Mutating an antibody Fv against a DUF2442 domain-containing protein

The target, a DUF2442 domain-containing protein from Bacteroidota: MEIEVKKVWFADDHIFIQTVSGEERSHPLKWFPKLLNASIDERESYELSPFGIHWEKLDEDLSFEGFFS

The starting Fv: VH: EVQLVQSGAEVKKPGSSVKVSCKASGGTFKGDKFSWVRQAPGQGLEWMGGIIPINGRANYAQKFQGRVTITADESTSTAYMELSSLRSEDTAVYYCARLAIFRIGKSGSGVSWGQGTLVTVSS VL: NFMLTQPHSVSESPGKTVTISCTRSSGSIGSLGVYWYQQRPGSAPTTVIYRGINRPSGVPDRFSGSIDSSSNSASLTISGLKTEDEADYYCQSSDSGFRYSVFGGGTKLTVL

Modelled complex:
Amino acid sequence: MEIEVKKVWFADDHIFIQTVSGEERSHPLKWFPKLLNASIDERESYELSPFGIHWEKLDEDLSFEGFFS
Amino acid sequence: EVQLVQSGAEVKKPGSSVKVSCKASGGTFKGDKFSWVRQAPGQGLEWMGGIIPINGRANYAQKFQGRVTITADESTSTAYMELSSLRSEDTAVYYCARLAIFRIGKSGSGVSWGQGTLVTVSS
Amino acid sequence: NFMLTQPHSVSESPGKTVTISCTRSSGSIGSLGVYWYQQRPGSAPTTVIYRGINRPSGVPDRFSGSIDSSSNSASLTISGLKTEDEADYYCQSSDSGFRYSVFGGGTKLTVL
């Protein structure tokens, strides 16, 4: 699999990713209390790496592997 | 610091079944992925299958499809692997392994391993 | 389905560097699902690299992982070899949906 994520967003109490091929995956935010309880600005303050999404200020990360599992 | 403790060694006759347990402590359990890996004497590691308890999704290697069942009991934080129709070729050490599948992790190990369970299949 | 190919054995002297390759037969190897395990005789495996290049706490920094997309391979490099590094080493990778996984055949490292 060649996974390259181009978009990350929040909707319907979920966090979503979209790959460059257009595939979408999501998780319920209730699985991740630090994201669930974070403000909009905190949720949008992330960095992408080849491995996933990193919120340094929240001390949270989510693997891309988890989204496709 | 997830610890995995497996059930004890077993001796089985051909045609019977074995169910190995893997009790986890120190993790969230339902947000983890539990895999079963076996190693025959003098051989390499062979992936059998795995389960993610929070979504109930189990997947099996094609070689074991129809003979292996992997389950999880959230109330006891225990994963199970059952292998049926045992043959002498199934003699191996069976390992459980755990990954925090939804996390990258900053400083921990990505995969924790149980101590292994020897299953001997003999007449 | 795909296969992961490793050399059967490698050997090198203490203080030197060894690289163990893991080549994927079909589909992209991708760093997301590549793991390296060390197994000493009589023991359960332990993780030395996860998700391609990451080192668990307690694993010496002389262990490193890398991905080469052009050869569709992953590599484990161990520098400053010590006699305690003598073990079997396995790579692991997953299918594109991360539902199924495959181990390489394993590499016996001898430190002479």

At the start, VH meets the target's helical Trp31, nearby Phe32 and the strand from Glu60 to Ser63. VL covers target Met1, Ile3, Phe51 and the helical Glu65 and Phe68. Binder residues carry a VH or VL label, and numbering is sequential along each chain.

All structures and effects on binding here are a prediction model's plausible estimates, not measurements. Each step mutates the template, meaning the best design so far.

Step 1. What does VL Phe98Asp do in CDR-L3? Prediction: a large loss. The phenyl ring lies against target Met1, Ile3, Glu65 and Phe68, whereas the aspartate variant cannot be placed reliably. A negative charge probably suits neither this greasy patch nor the neighbouring glutamate. The starting Fv remains the template.

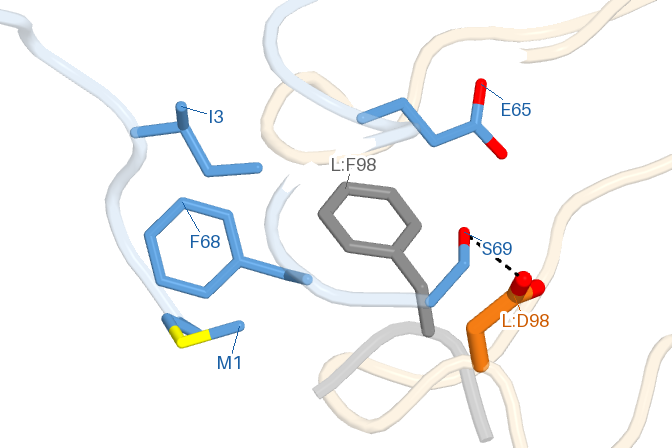
VL Phe98Asp, with the old side chain gray, the new one orange, and target Met1, Ile3, Glu65, Phe68 and Ser69 blue. Here and below, any dashes link polar atoms that lie close in one sampled model; the text counts only contacts that most of the models share.

Step 2. How does VH Ile52Thr fare in CDR-H2? Prediction: binding falls sharply. Isoleucine rests on target Ser69, and with threonine no dependable complex emerges. The smaller, more polar side chain may pack less well, though this contact hardly explains so large a loss. Isoleucine stays.

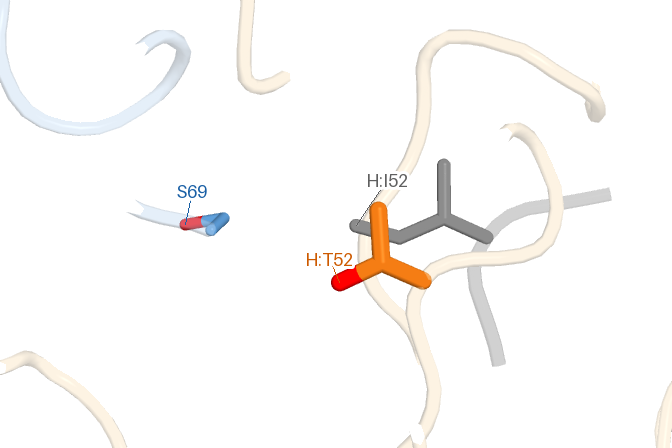
VH Ile52Thr beside target Ser69.

Step 3. What follows from VH Phe102Thr in CDR-H3? Prediction: a loss. Phenylalanine nestles among target His27, Trp31, Phe32 and Gly66, with a backbone hydrogen bond to Ser63. Threonine reaches only target Phe32 and Leu62. Its neighbours change partners too: VH Ile101 loses target Glu65 and Gly66, and VH Arg103 moves its salt bridge from target Glu60 to Asp59. The ring seems to anchor the loop, and the template keeps it.

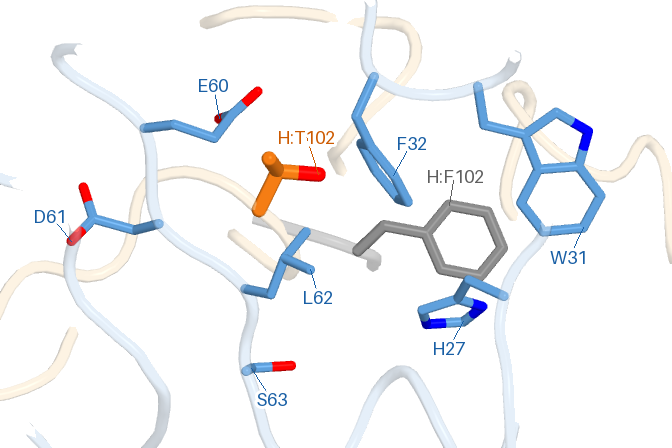
VH Phe102Thr with target His27, Trp31, Phe32 and Glu60 to Ser63.

Step 4. What happens with VH Ile104Gly, further along CDR-H3? Prediction: a gain. Glycine gives up isoleucine's packing against target Phe51, Gly52 and Asp61 to Ser63, but hydrogen-bonds to the Asp61 backbone. VH Ile101 picks up target Ser69, while VL Arg51 leaves target Phe51. A more flexible loop may settle better in this setting. The variant becomes the template.

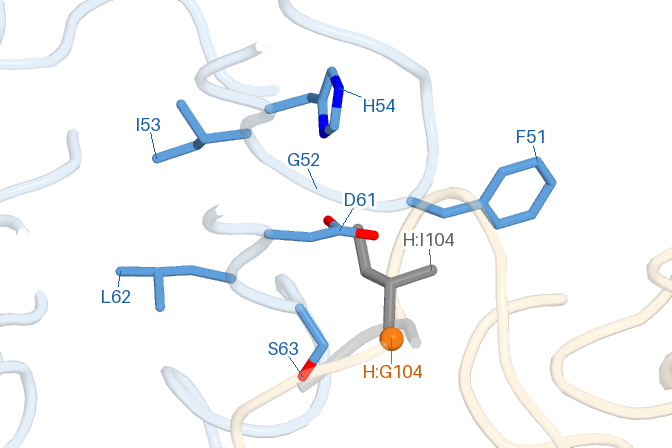
VH Ile104Gly with target Phe51 to His54 and Asp61 to Ser63.

Step 5. How does VH Ile54Trp affect CDR-H2? Prediction: the loss is large, and the mutation is dropped. Isoleucine leans on target Trp31, but the tryptophan variant has no convincing binding position. The bulky indole may not fit there.

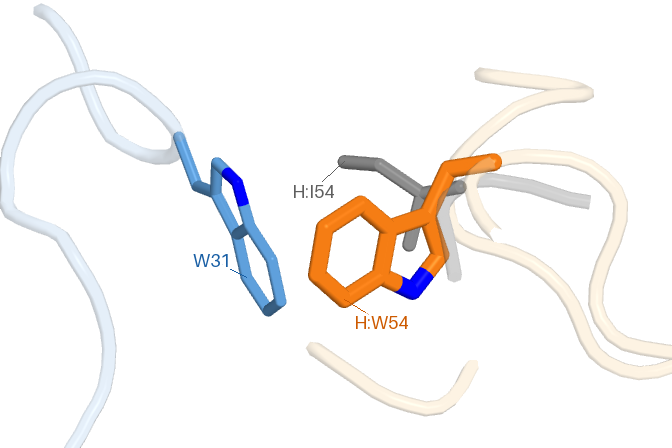
VH Ile54Trp near target Trp31, with the variant laid onto the earlier design's pose.

Step 6. What does VH Phe102Gln bring? Prediction: a large loss, leaving the template as it is. The model can no longer place the Fv with confidence. Glutamine has length, but its polar amide is probably a poor substitute for a ring among target His27, Trp31 and Phe32.

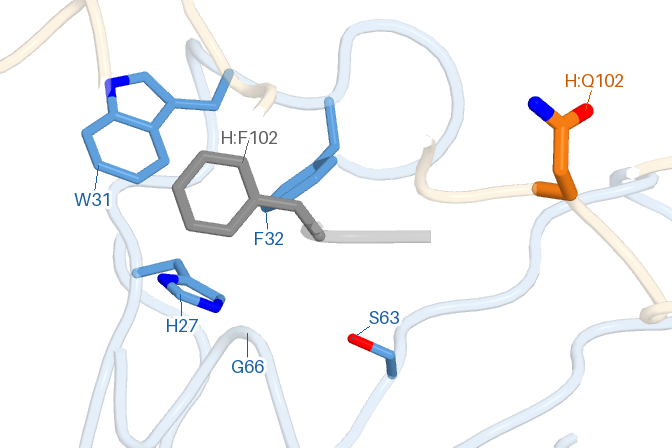
VH Phe102Gln overlaid on the earlier design's pose, with target His27, Trp31, Phe32, Ser63 and Gly66.

Step 7. What comes of VH Ile54Glu? Prediction: binding weakens greatly. Glutamate touches target Trp31 as isoleucine does and even adds a hydrogen bond to it, while VL Leu32 loses target Phe64. The new bond may not repay the cost of partly burying a charge. The template retains isoleucine.

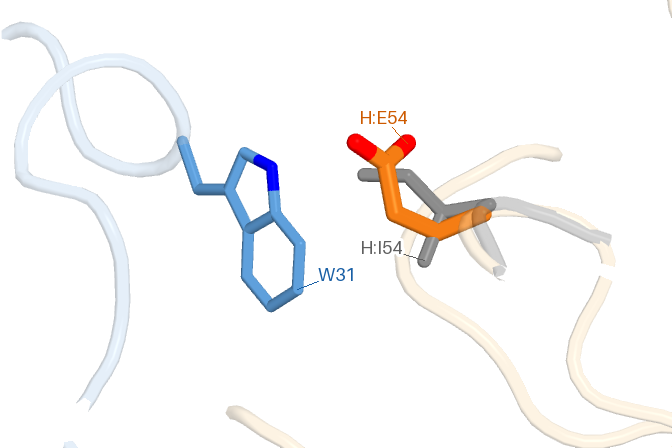
VH Ile54Glu beside target Trp31.

Step 8. What do VL Gly30Arg and VL Asn54Ile do together? Prediction: essentially no change. In CDR-L1, glycine only grazes target Met1, whereas arginine lies against Glu2 and forms a salt bridge and a backbone hydrogen bond with it. In CDR-L2, isoleucine gives up asparagine's contact with target Phe51. VL Leu32 also loses target Ile3 and Phe51, and VH Gly104 its bond to Asp61. These effects may cancel, and neither mutation is kept.

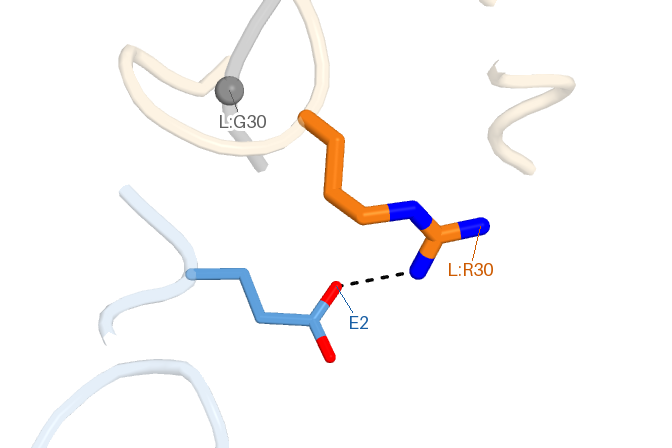
VL Gly30Arg beside target Glu2, with the old binder laid onto the new pose.

Step 9. How does VH Phe102Asn compare with the template? Prediction: a heavy loss, so phenylalanine stays. No trustworthy complex is modelled with asparagine. Like threonine and glutamine, it is polar and presumably cannot fill the aromatic niche beside target Trp31 and Phe32.

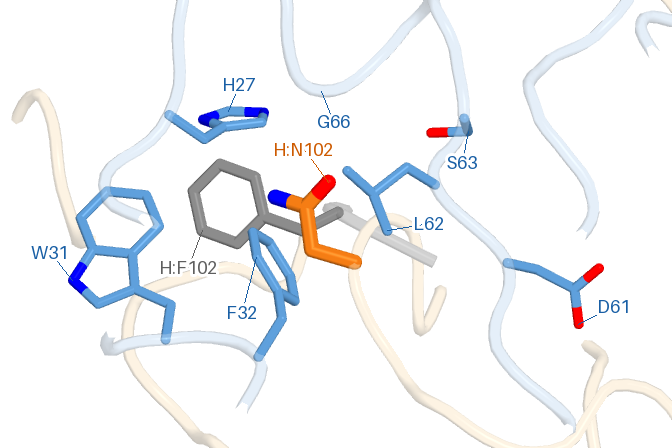
VH Phe102Asn with target His27, Trp31, Phe32, Asp61 to Ser63 and Gly66.

Step 10. What is the effect of VL Ile53Phe in CDR-L2? Prediction: a loss. Both side chains touch target Phe51, and elsewhere VH Arg103 stops packing against target Glu60. The contacts offer little explanation, although the branched shape may simply fit better. The template is unchanged.

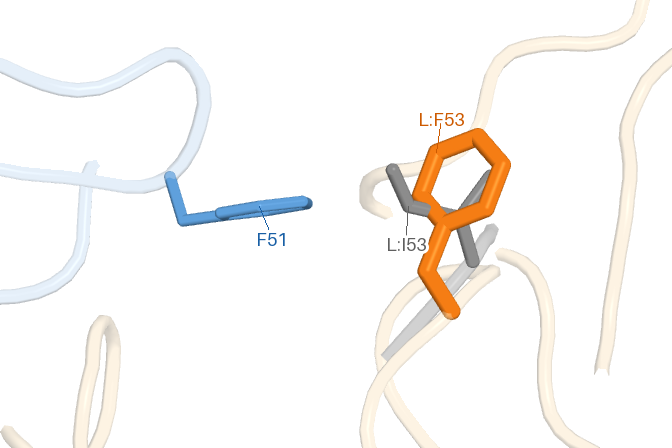
VL Ile53Phe beside target Phe51.

Step 11. Where does VL Ser28Trp in CDR-L1 lead? Prediction: to a large loss. Serine shares a backbone hydrogen bond with target Met1, while the tryptophan variant's placement is uncertain. The indole may be too big or awkwardly shaped for this spot by the target's N-terminus. It is not carried forward.

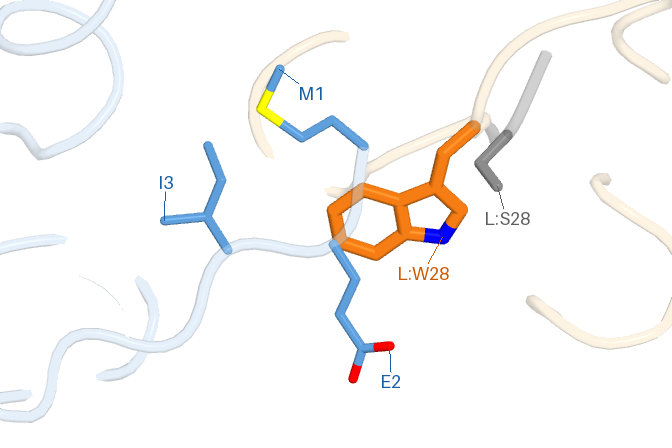
VL Ser28Trp overlaid on the earlier design's pose, with target Met1, Glu2 and Ile3.

Step 12. What happens when VH Gly31Lys accompanies VL Phe98Gly? Prediction: binding stays about level. In CDR-H1, lysine hydrogen-bonds to the backbone of target Trp31, where glycine has no lasting contact. Removing the VL ring trades packing against target Ile3, Glu65, Phe68 and Ser69 for a faint touch on the last two. CDR-H3 also loses some contact with target Phe32, Glu60 and Gly66. Lysine may offset these losses, but the pair does not separate the effects. Neither mutation enters the template here.

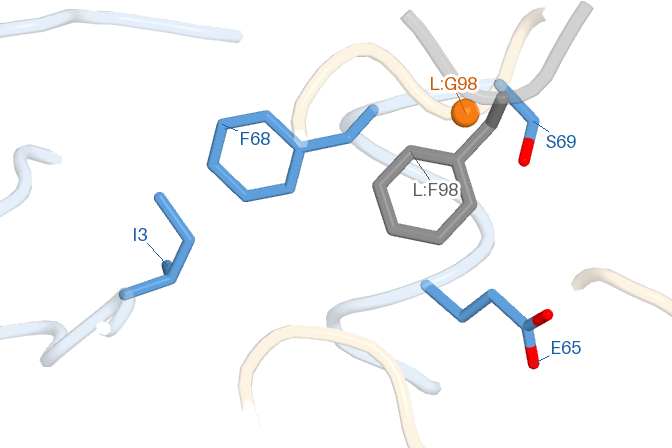
VL Phe98Gly with target Ile3, Glu65, Phe68 and Ser69.

Step 13. What happens when VH Gly31Lys accompanies VL Ser28Phe? Prediction: the pair brings a gain. Lysine again bonds to the target Trp31 backbone, and phenylalanine replaces serine's backbone bond to target Met1 with packing that suits methionine's nonpolar side chain. VL Ser31 gains hydrogen bonds to target Glu2, and VL Arg51 returns to Phe51. Meanwhile VH Arg103 loses packing against target Phe32 and Glu60, and VH Gly104 its bond to Asp61. Both mutations join the template, and neither can be credited alone.

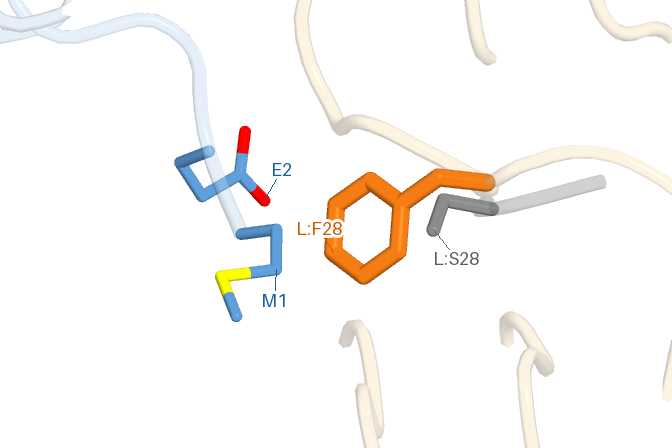
VL Ser28Phe with target Met1 and Glu2.

Step 14. How do VH Asn55Tyr and VL Arg51Leu fare together? Prediction: a steep loss. In the template, the CDR-H2 asparagine touches target Trp31, and the CDR-L2 arginine lies on target Phe51 while forming a salt bridge with Glu65. The variant yields no reliable complex. Removing the charge, crowding the tryptophan or both could be responsible, and both mutations are set aside.

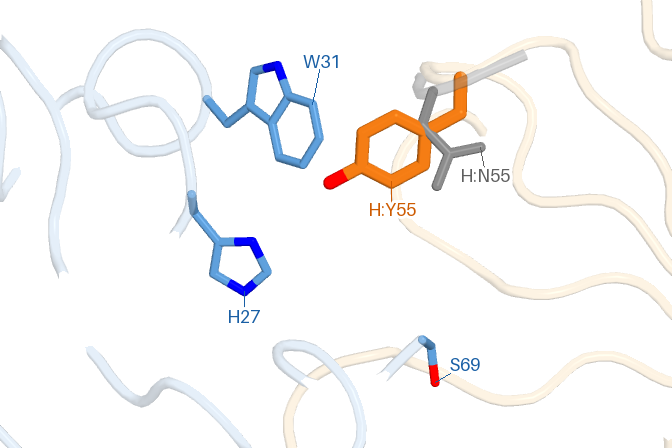
VH Asn55Tyr overlaid on the earlier design's pose, with target His27, Trp31 and Ser69.

Step 15. What does VH Gly104Ile do? Prediction: a gain, making this the template. Glycine by now only brushes target Asp61 to Ser63. Isoleucine packs against target Phe51, Gly52, Ile53 and Asp61 and makes a backbone hydrogen bond to Asp61, while VH Lys31 adds packing against target Trp31. This reverses step 4, so the preference appears to depend on context: once glycine's backbone bond is gone, filling the space may be worth more than flexibility.

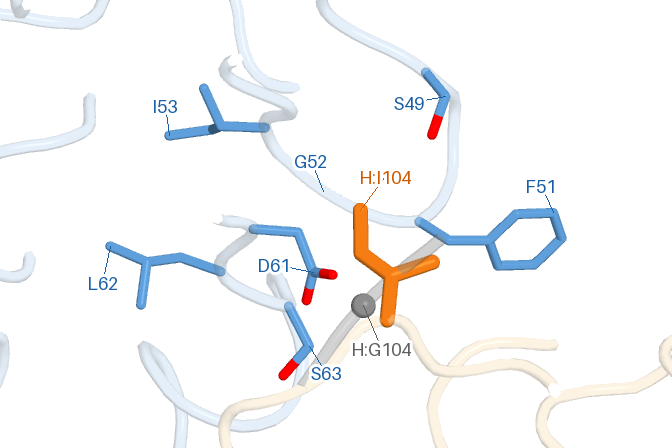
VH Gly104Ile with target Ser49, Phe51 to Ile53 and Asp61 to Ser63.

The best design overall is the product of step 15: VH: EVQLVQSGAEVKKPGSSVKVSCKASGGTFKKDKFSWVRQAPGQGLEWMGGIIPINGRANYAQKFQGRVTITADESTSTAYMELSSLRSEDTAVYYCARLAIFRIGKSGSGVSWGQGTLVTVSS VL: NFMLTQPHSVSESPGKTVTISCTRSSGFIGSLGVYWYQQRPGSAPTTVIYRGINRPSGVPDRFSGSIDSSSNSASLTISGLKTEDEADYYCQSSDSGFRYSVFGGGTKLTVL

It differs from the start only by VH Gly31Lys and VL Ser28Phe, yet shows a large predicted gain and a confidently modelled interface.

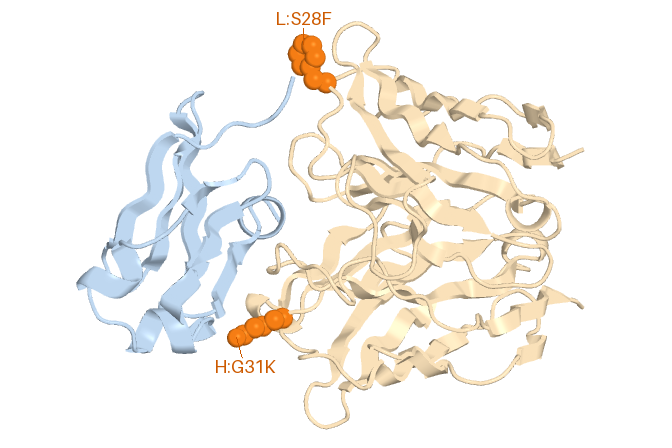
The final complex, with the target pale blue, the binder pale orange and the side chains that differ from the start as orange spheres.

What does this target want from a binder? The predictions favor a phenyl ring at VH 102, among target His27, Trp31 and Phe32. Around it, CDR-H3 hydrogen-bonds along the target strand, and positively charged VH Arg103 pairs with target Glu60 and Asp61. Isoleucine is preferred at VH 52, VH 54 and VL 53, and in the final setting at VH 104.

At the edges, the predictions favor VH Lys31 by target Trp31 together with VL Phe28 on target Met1. VL Leu32 and VL Phe98 give nonpolar cover to target Ile3 and Phe68, although glycine at VL 98 is tolerated alongside VH Lys31. VL Tyr35 and VL Arg51 supply polar partners for target Glu65.

The models disfavor polar replacements at VH 102 or VH 52, acids at VH 54 or VL 98, tryptophan at VH 54 or VL 28, phenylalanine at VL 53, and VH Asn55Tyr combined with VL Arg51Leu. An added hydrogen bond or salt bridge does not ensure a predicted gain when packing is lost elsewhere.